A binder for this site on the NYN domain-containing protein faces a mixed chemical problem. Helices display nonpolar side chains beside charged ones, and a neighboring strand offers backbone groups for hydrogen bonding. Covering the greasy surface is generally favorable, but any polar group buried along the way needs a partner to replace water.

The target sequence is: MATVAQSIKLAVLIDADNTSPNIVCFILAEIAKFGTASVKRAYGDWTSPGLNRWKTPLLENSIQPMQQFIYTTGKNLTDSAMIIDAMDLLYSKNFNGFYIISSDSDFT

The starting binder is a nanobody: EVQLVESGGGLVQPGGSLRLSCAASGFTSSRVILAWFRQAPGKEREGVSGISSSDGSTYYADSVKGRFTISSDNAKNTVYLQMNSLRPEDTAVYYCARIELLPDGGRIRISEEYWGKGTLVTVSS

Every structure and binding outcome here comes from prediction, and none from measurement. Residues are numbered sequentially along each chain, not by an antibody scheme.

At the start, the nanobody's first two binding loops, CDR1 and CDR2, meet target Phe26, Glu30, Lys33 and Phe34. Its third, CDR3, touches the same helix and pairs with the target backbone between Phe98 and Ser102. Each variant is made from, and compared with, the best design so far, called the parent sequence.

## Variant 1: Pro103Ile and Arg109Lys

Both edits fall in CDR3, where Pro103 rests against target Phe34 and Arg109 grazes target Ser102 and Asp104. For the binder carrying both, predicted association with the target is favored over that of the parent sequence.

Ile103 keeps the contact with target Phe34, and Lys109 brushes a longer stretch around target Asp104. Elsewhere, binder Ser52 gains a hydrogen bond to target Lys33 and binder Phe37 reaches target Asn22, while some packing on target Glu30 and Phe34 is lost. Neither edit can be credited alone, and both carry forward.

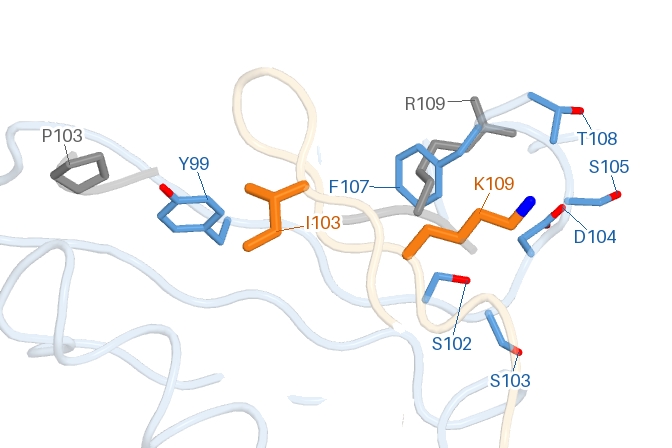
Arg109Lys and Pro103Ile are shown with old side chains in gray, new ones in orange and target residues, including Tyr99, Ser102 and Asp104, in blue. In every panel, a dashed line is a polar contact in that particular model; a bond that most other predictions lack is treated as absent in the text.

## Variant 2: Ile108Tyr

Ile108 in CDR3 lies against target Ile31 and Tyr99, and its backbone hydrogen-bonds to target Ile100 and Ser102. For binding, Ile108Tyr is predicted to be very harmful.

No reliable bound arrangement emerges. The tyrosine ring probably needs more room than exists between helix and strand, which would disturb the backbone pairing too. Ile108 stays.

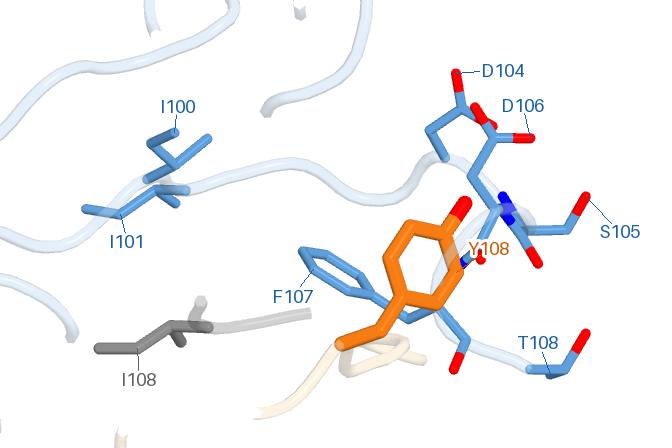
Ile108Tyr is laid onto the earlier design's pose, near target Ile100, Ile101 and Phe107.

## Variant 3: Arg31Pro and Lys109Arg

Arg31 in CDR1 forms a salt bridge with target Glu30, close to the like charge of target Lys33. Binder Lys109 only skims the region around target Asp104. Together, these edits disfavor modelled binding.

Pro31 holds no steady contact, and Arg109 remains peripheral. Binder Ile110 and Glu113 also lose some packing. The missing salt bridge or proline's restricted backbone may contribute, but the paired edits leave the cause open. Neither is kept.

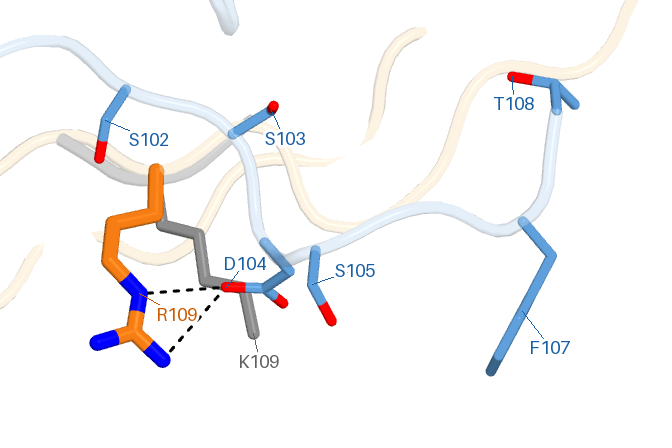
Lys109Arg appears beside target Ser102, Ser103, Asp104 and Ser105.

## Variant 4: Ser57Trp

The hydroxyl-bearing Ser57 in CDR2 hydrogen-bonds to target Lys33. With Ser57Trp, the computed interface is far worse than that of the parent sequence.

The nanobody cannot be placed with confidence. Tryptophan likely removes a polar partner of the lysine while crowding the helix, so Ser57 remains.

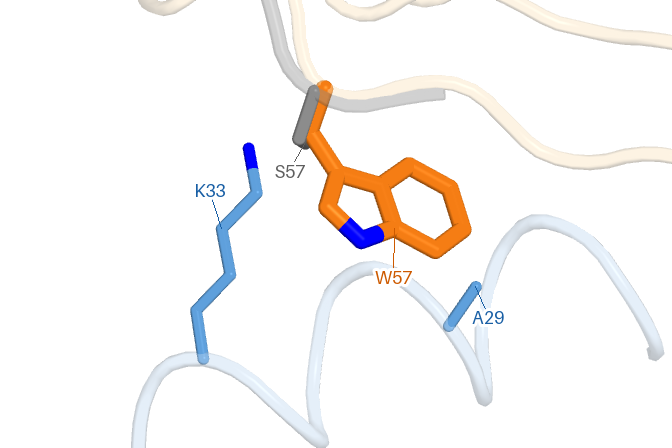
Ser57Trp is shown with target Ala29 and Lys33.

## Variant 5: Asp55Lys and Ile108Glu

Asp55 in CDR2 makes a salt bridge with target Lys33, while binder Ile108 contacts target Ile31 and Tyr99. Against the parent sequence, this variant is expected to bind much more weakly.

It has no convincing docked position and is dropped. Either edit could be responsible: one sets a positive charge beside a lysine, and the other puts a carboxylate among nonpolar side chains.

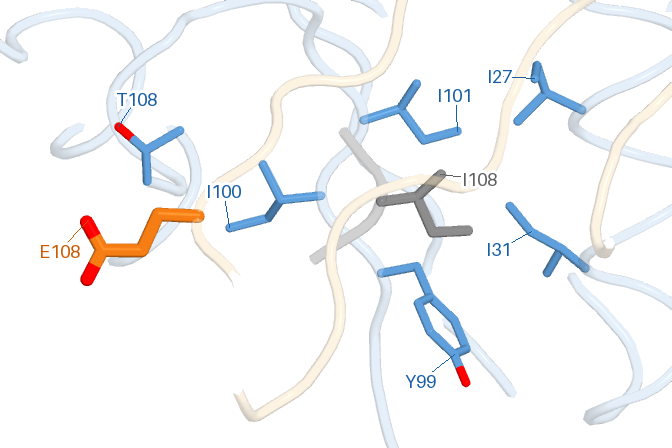
Ile108Glu is superimposed on the earlier design's pose, among target Ile27, Ile31, Tyr99 and Ile101.

## Variant 6: Leu34Met and Ser54Arg

Leu34 in CDR1 has no lasting target contact, whereas Ser54 in CDR2 hydrogen-bonds to target Glu30 and Lys33. With both edits, predicted association is disfavored relative to the parent sequence.

Met34 likewise makes no steady contact. Arg54 gives up the hydrogen bonds and leans on target Phe34, which binder Ile103 no longer touches. This looks like a poor trade, although an internal effect of methionine is also possible. Both edits are discarded.

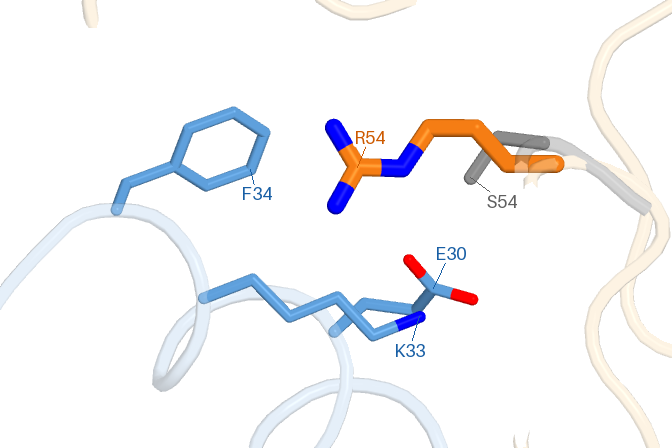
Ser54Arg is drawn with target Glu30, Lys33 and Phe34.

## Variant 7: Gly50Leu

Gly50 in CDR2 lies just within reach of target Phe26. Gly50Leu does considerable harm to predicted binding.

No dependable complex results. Having no side chain, glycine plausibly leaves room for the target's ring, and leucine would fill that space. Gly50 is retained.

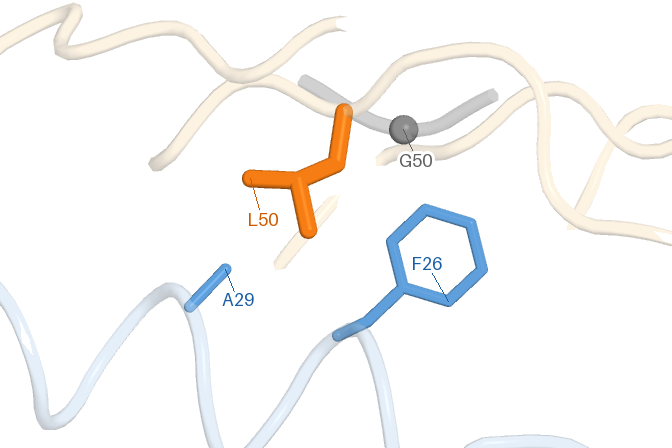
Gly50Leu appears next to target Phe26 and Ala29.

## Variant 8: Ile103Ala

Ile103 in CDR3 presses against target Phe34. Shortening it to alanine disfavors binding in the model.

Ala103 loses that contact, and backbone hydrogen bonds from binder Gly106 to target Ile100 and from binder Ile108 to target Ser102 disappear. A larger side chain here may therefore brace the loop for strand pairing. Ile103 stays.

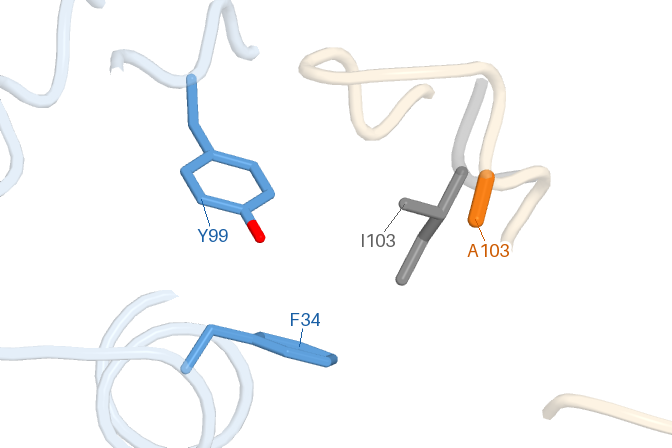
Ile103Ala is shown with target Phe34 and Tyr99.

## Variant 9: Ser52His

Ser52 in CDR2 hydrogen-bonds to both target Glu30 and Lys33. The interface with Ser52His is predicted to be much poorer than that of the parent sequence.

The binding geometry becomes uncertain. Histidine can form hydrogen bonds, but its ring probably cannot fit where the small hydroxyl does. The edit is set aside.

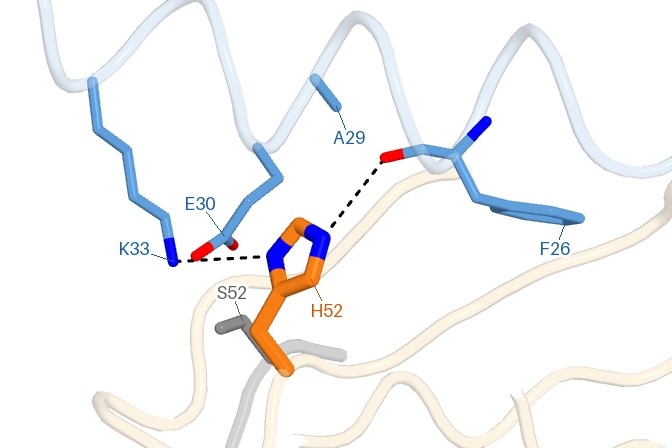
Ser52His is drawn near target Phe26, Glu30 and Lys33.

## Variant 10: Leu101Tyr

Leu101 in CDR3 touches target Ile27. Compared with the parent sequence, the Leu101Tyr variant is expected to bind more tightly.

Tyr101 preserves that contact and adds packing and a hydrogen bond with target Glu30. Tyrosine seems to suit this boundary by offering a ring to the nonpolar side and a hydroxyl to the charged side. The edit carries forward, even though binder Arg31 loses its salt bridge to target Glu30 and binder Ser54 its hydrogen bond to target Lys33.

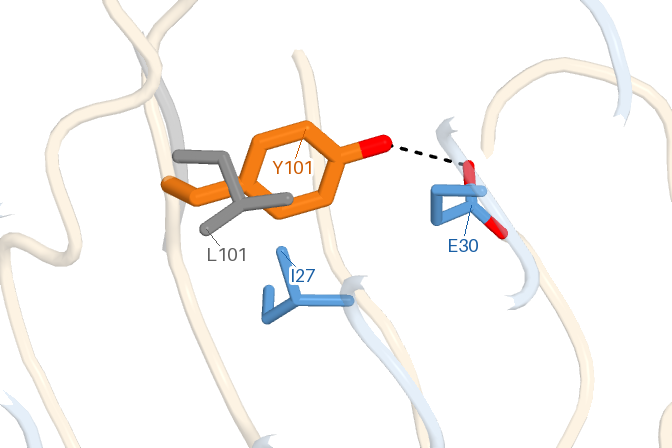
Leu101Tyr appears with target Ile27 and Glu30.

## Variant 11: Glu113Trp

Glu113 in CDR3 lies against target Ile23. For target binding, Glu113Trp is computed to be severely harmful.

No trustworthy placement is found, and Glu113 remains. The indole may simply be too large, since a nonpolar neighbor does not guarantee room for a bulky ring.

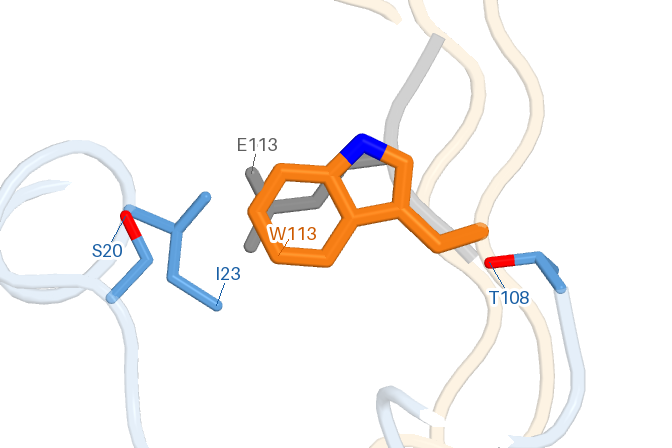
Glu113Trp is shown near target Ser20, Ile23 and Thr108.

## Variant 12: Ile33Phe and Asp55Trp

Ile33 in CDR1 contacts target Phe26 and Glu30, and binder Asp55 pairs with the charge of target Lys33. These edits strongly disfavor predicted binding.

The model settles on no clear complex. Crowding by either ring or loss of the salt bridge could explain this, and neither edit is kept.

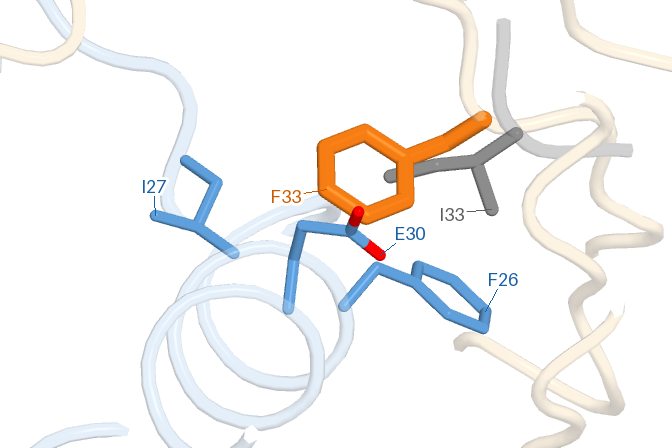
Ile33Phe is drawn beside target Phe26, Ile27 and Glu30.

## Variant 13: Ile110Leu

Ile110 in CDR3 nestles among target Ile23, Ile27 and Ile101, with backbone hydrogen bonds to target Ser102 and Asp104. With Ile110Leu, the modelled interface is worse than that of the parent sequence.

Leu110 retains all these contacts and adds target Thr19, so the contacts do not explain the result. Isoleucine's branching may better support an extended backbone. Ile110 stays.

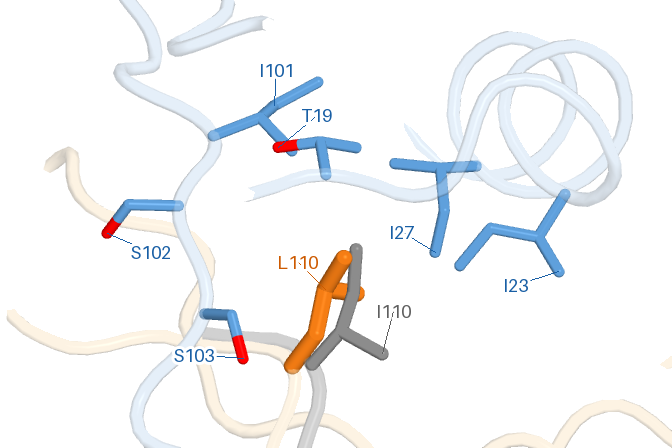
Ile110Leu appears among target Thr19, Ile23, Ile27 and Ile101.

## Variant 14: Ser111Glu

Ser111 in CDR3 sits against target Asp104. The Ser111Glu variant is predicted to bind more tightly than the parent sequence.

Glu111 has no stable target contact. Binder Lys109 now settles against target Ser105, while binder Arg107 loses a salt bridge to target Asp79. The loop may shift, but these changes give no clear reason for the gain. The edit carries forward.

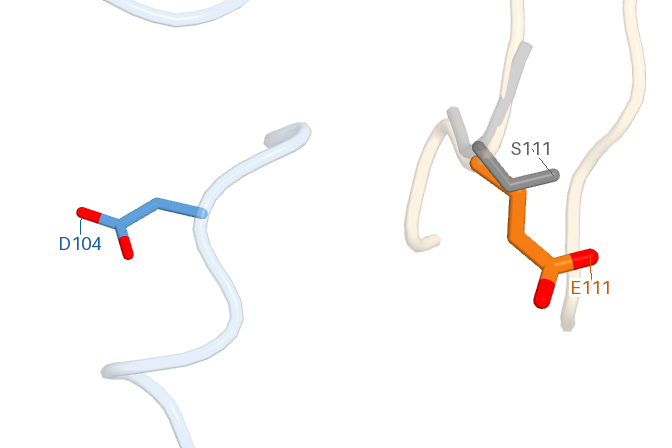
Ser111Glu is shown with target Asp104.

## Variant 15: Arg31Pro

In the current parent sequence, Arg31 of CDR1 only grazes target Phe34. With Arg31Pro alone, computed association is disfavored.

Pro31 again makes no steady contact. With so little direct contact to lose, the cost may lie in proline's effect on loop shape. Arg31 is retained.

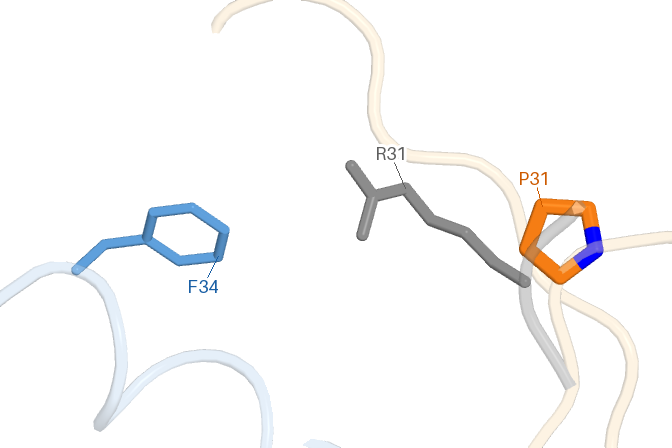
Arg31Pro is drawn near target Phe34.

## Variant 16: Leu102Gln and Glu112Asn

Neither Leu102 nor Glu112, both in CDR3, consistently touches the target. For predicted binding, editing the pair is essentially inconsequential.

Gln102 and Asn112 also lack steady contacts, which probably explains the tolerance. The parent sequence is unchanged.

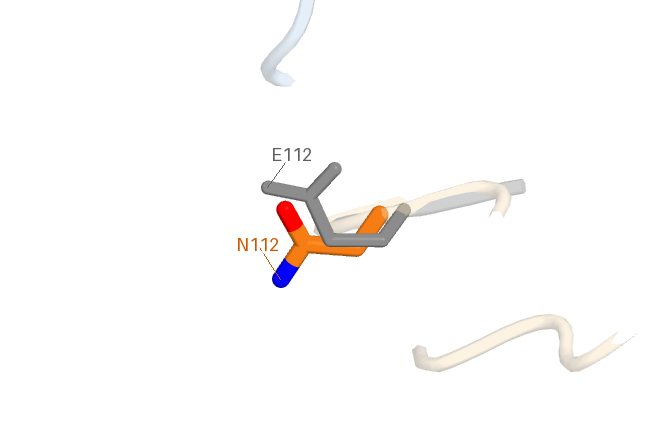
Glu112Asn is shown with no target residue close enough to draw.

## What the target asks of a binder

The best design carries Leu101Tyr, Pro103Ile, Arg109Lys and Ser111Glu. Its predicted binding is far better than that of the starting design, although confidence in the modelled interface is moderate.

Its sequence is: EVQLVESGGGLVQPGGSLRLSCAASGFTSSRVILAWFRQAPGKEREGVSGISSSDGSTYYADSVKGRFTISSDNAKNTVYLQMNSLRPEDTAVYYCARIEYLIDGGRIKIEEEYWGKGTLVTVSS

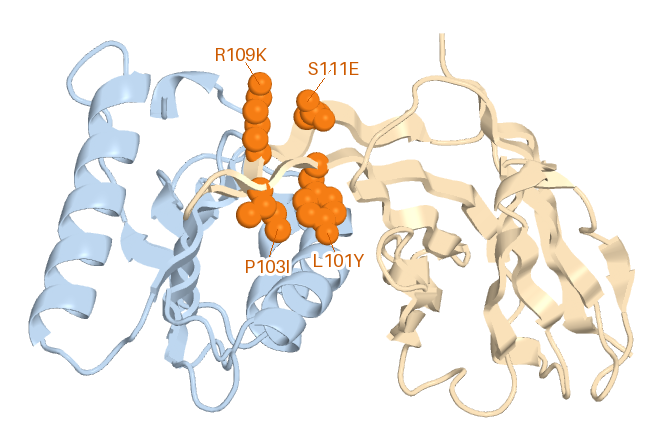
The final complex shows the target in pale blue and the binder in pale orange, with side chains that differ from the start as orange spheres.

The predictions favor a CDR3 that pairs with the backbone of target Ile100 and Ser102 while binder Ile108 and Ile110 cover the nonpolar patch around target Ile27. Binder position 103 benefits from enough nonpolar bulk to reach target Phe34, and position 101 from a tyrosine spanning target Ile27 and Glu30.

Opposite target Glu30 and Lys33, they favor compact polar residues in CDR2: serines at 52 and 57 and, on evidence from paired edits only, Ser54 and Asp55. Binder Gly50 appears to leave room for target Phe26.

They argue against bulky replacements at binder positions 50, 52, 57, 108 and 113, against proline at 31, and against even the modest change to leucine at 110.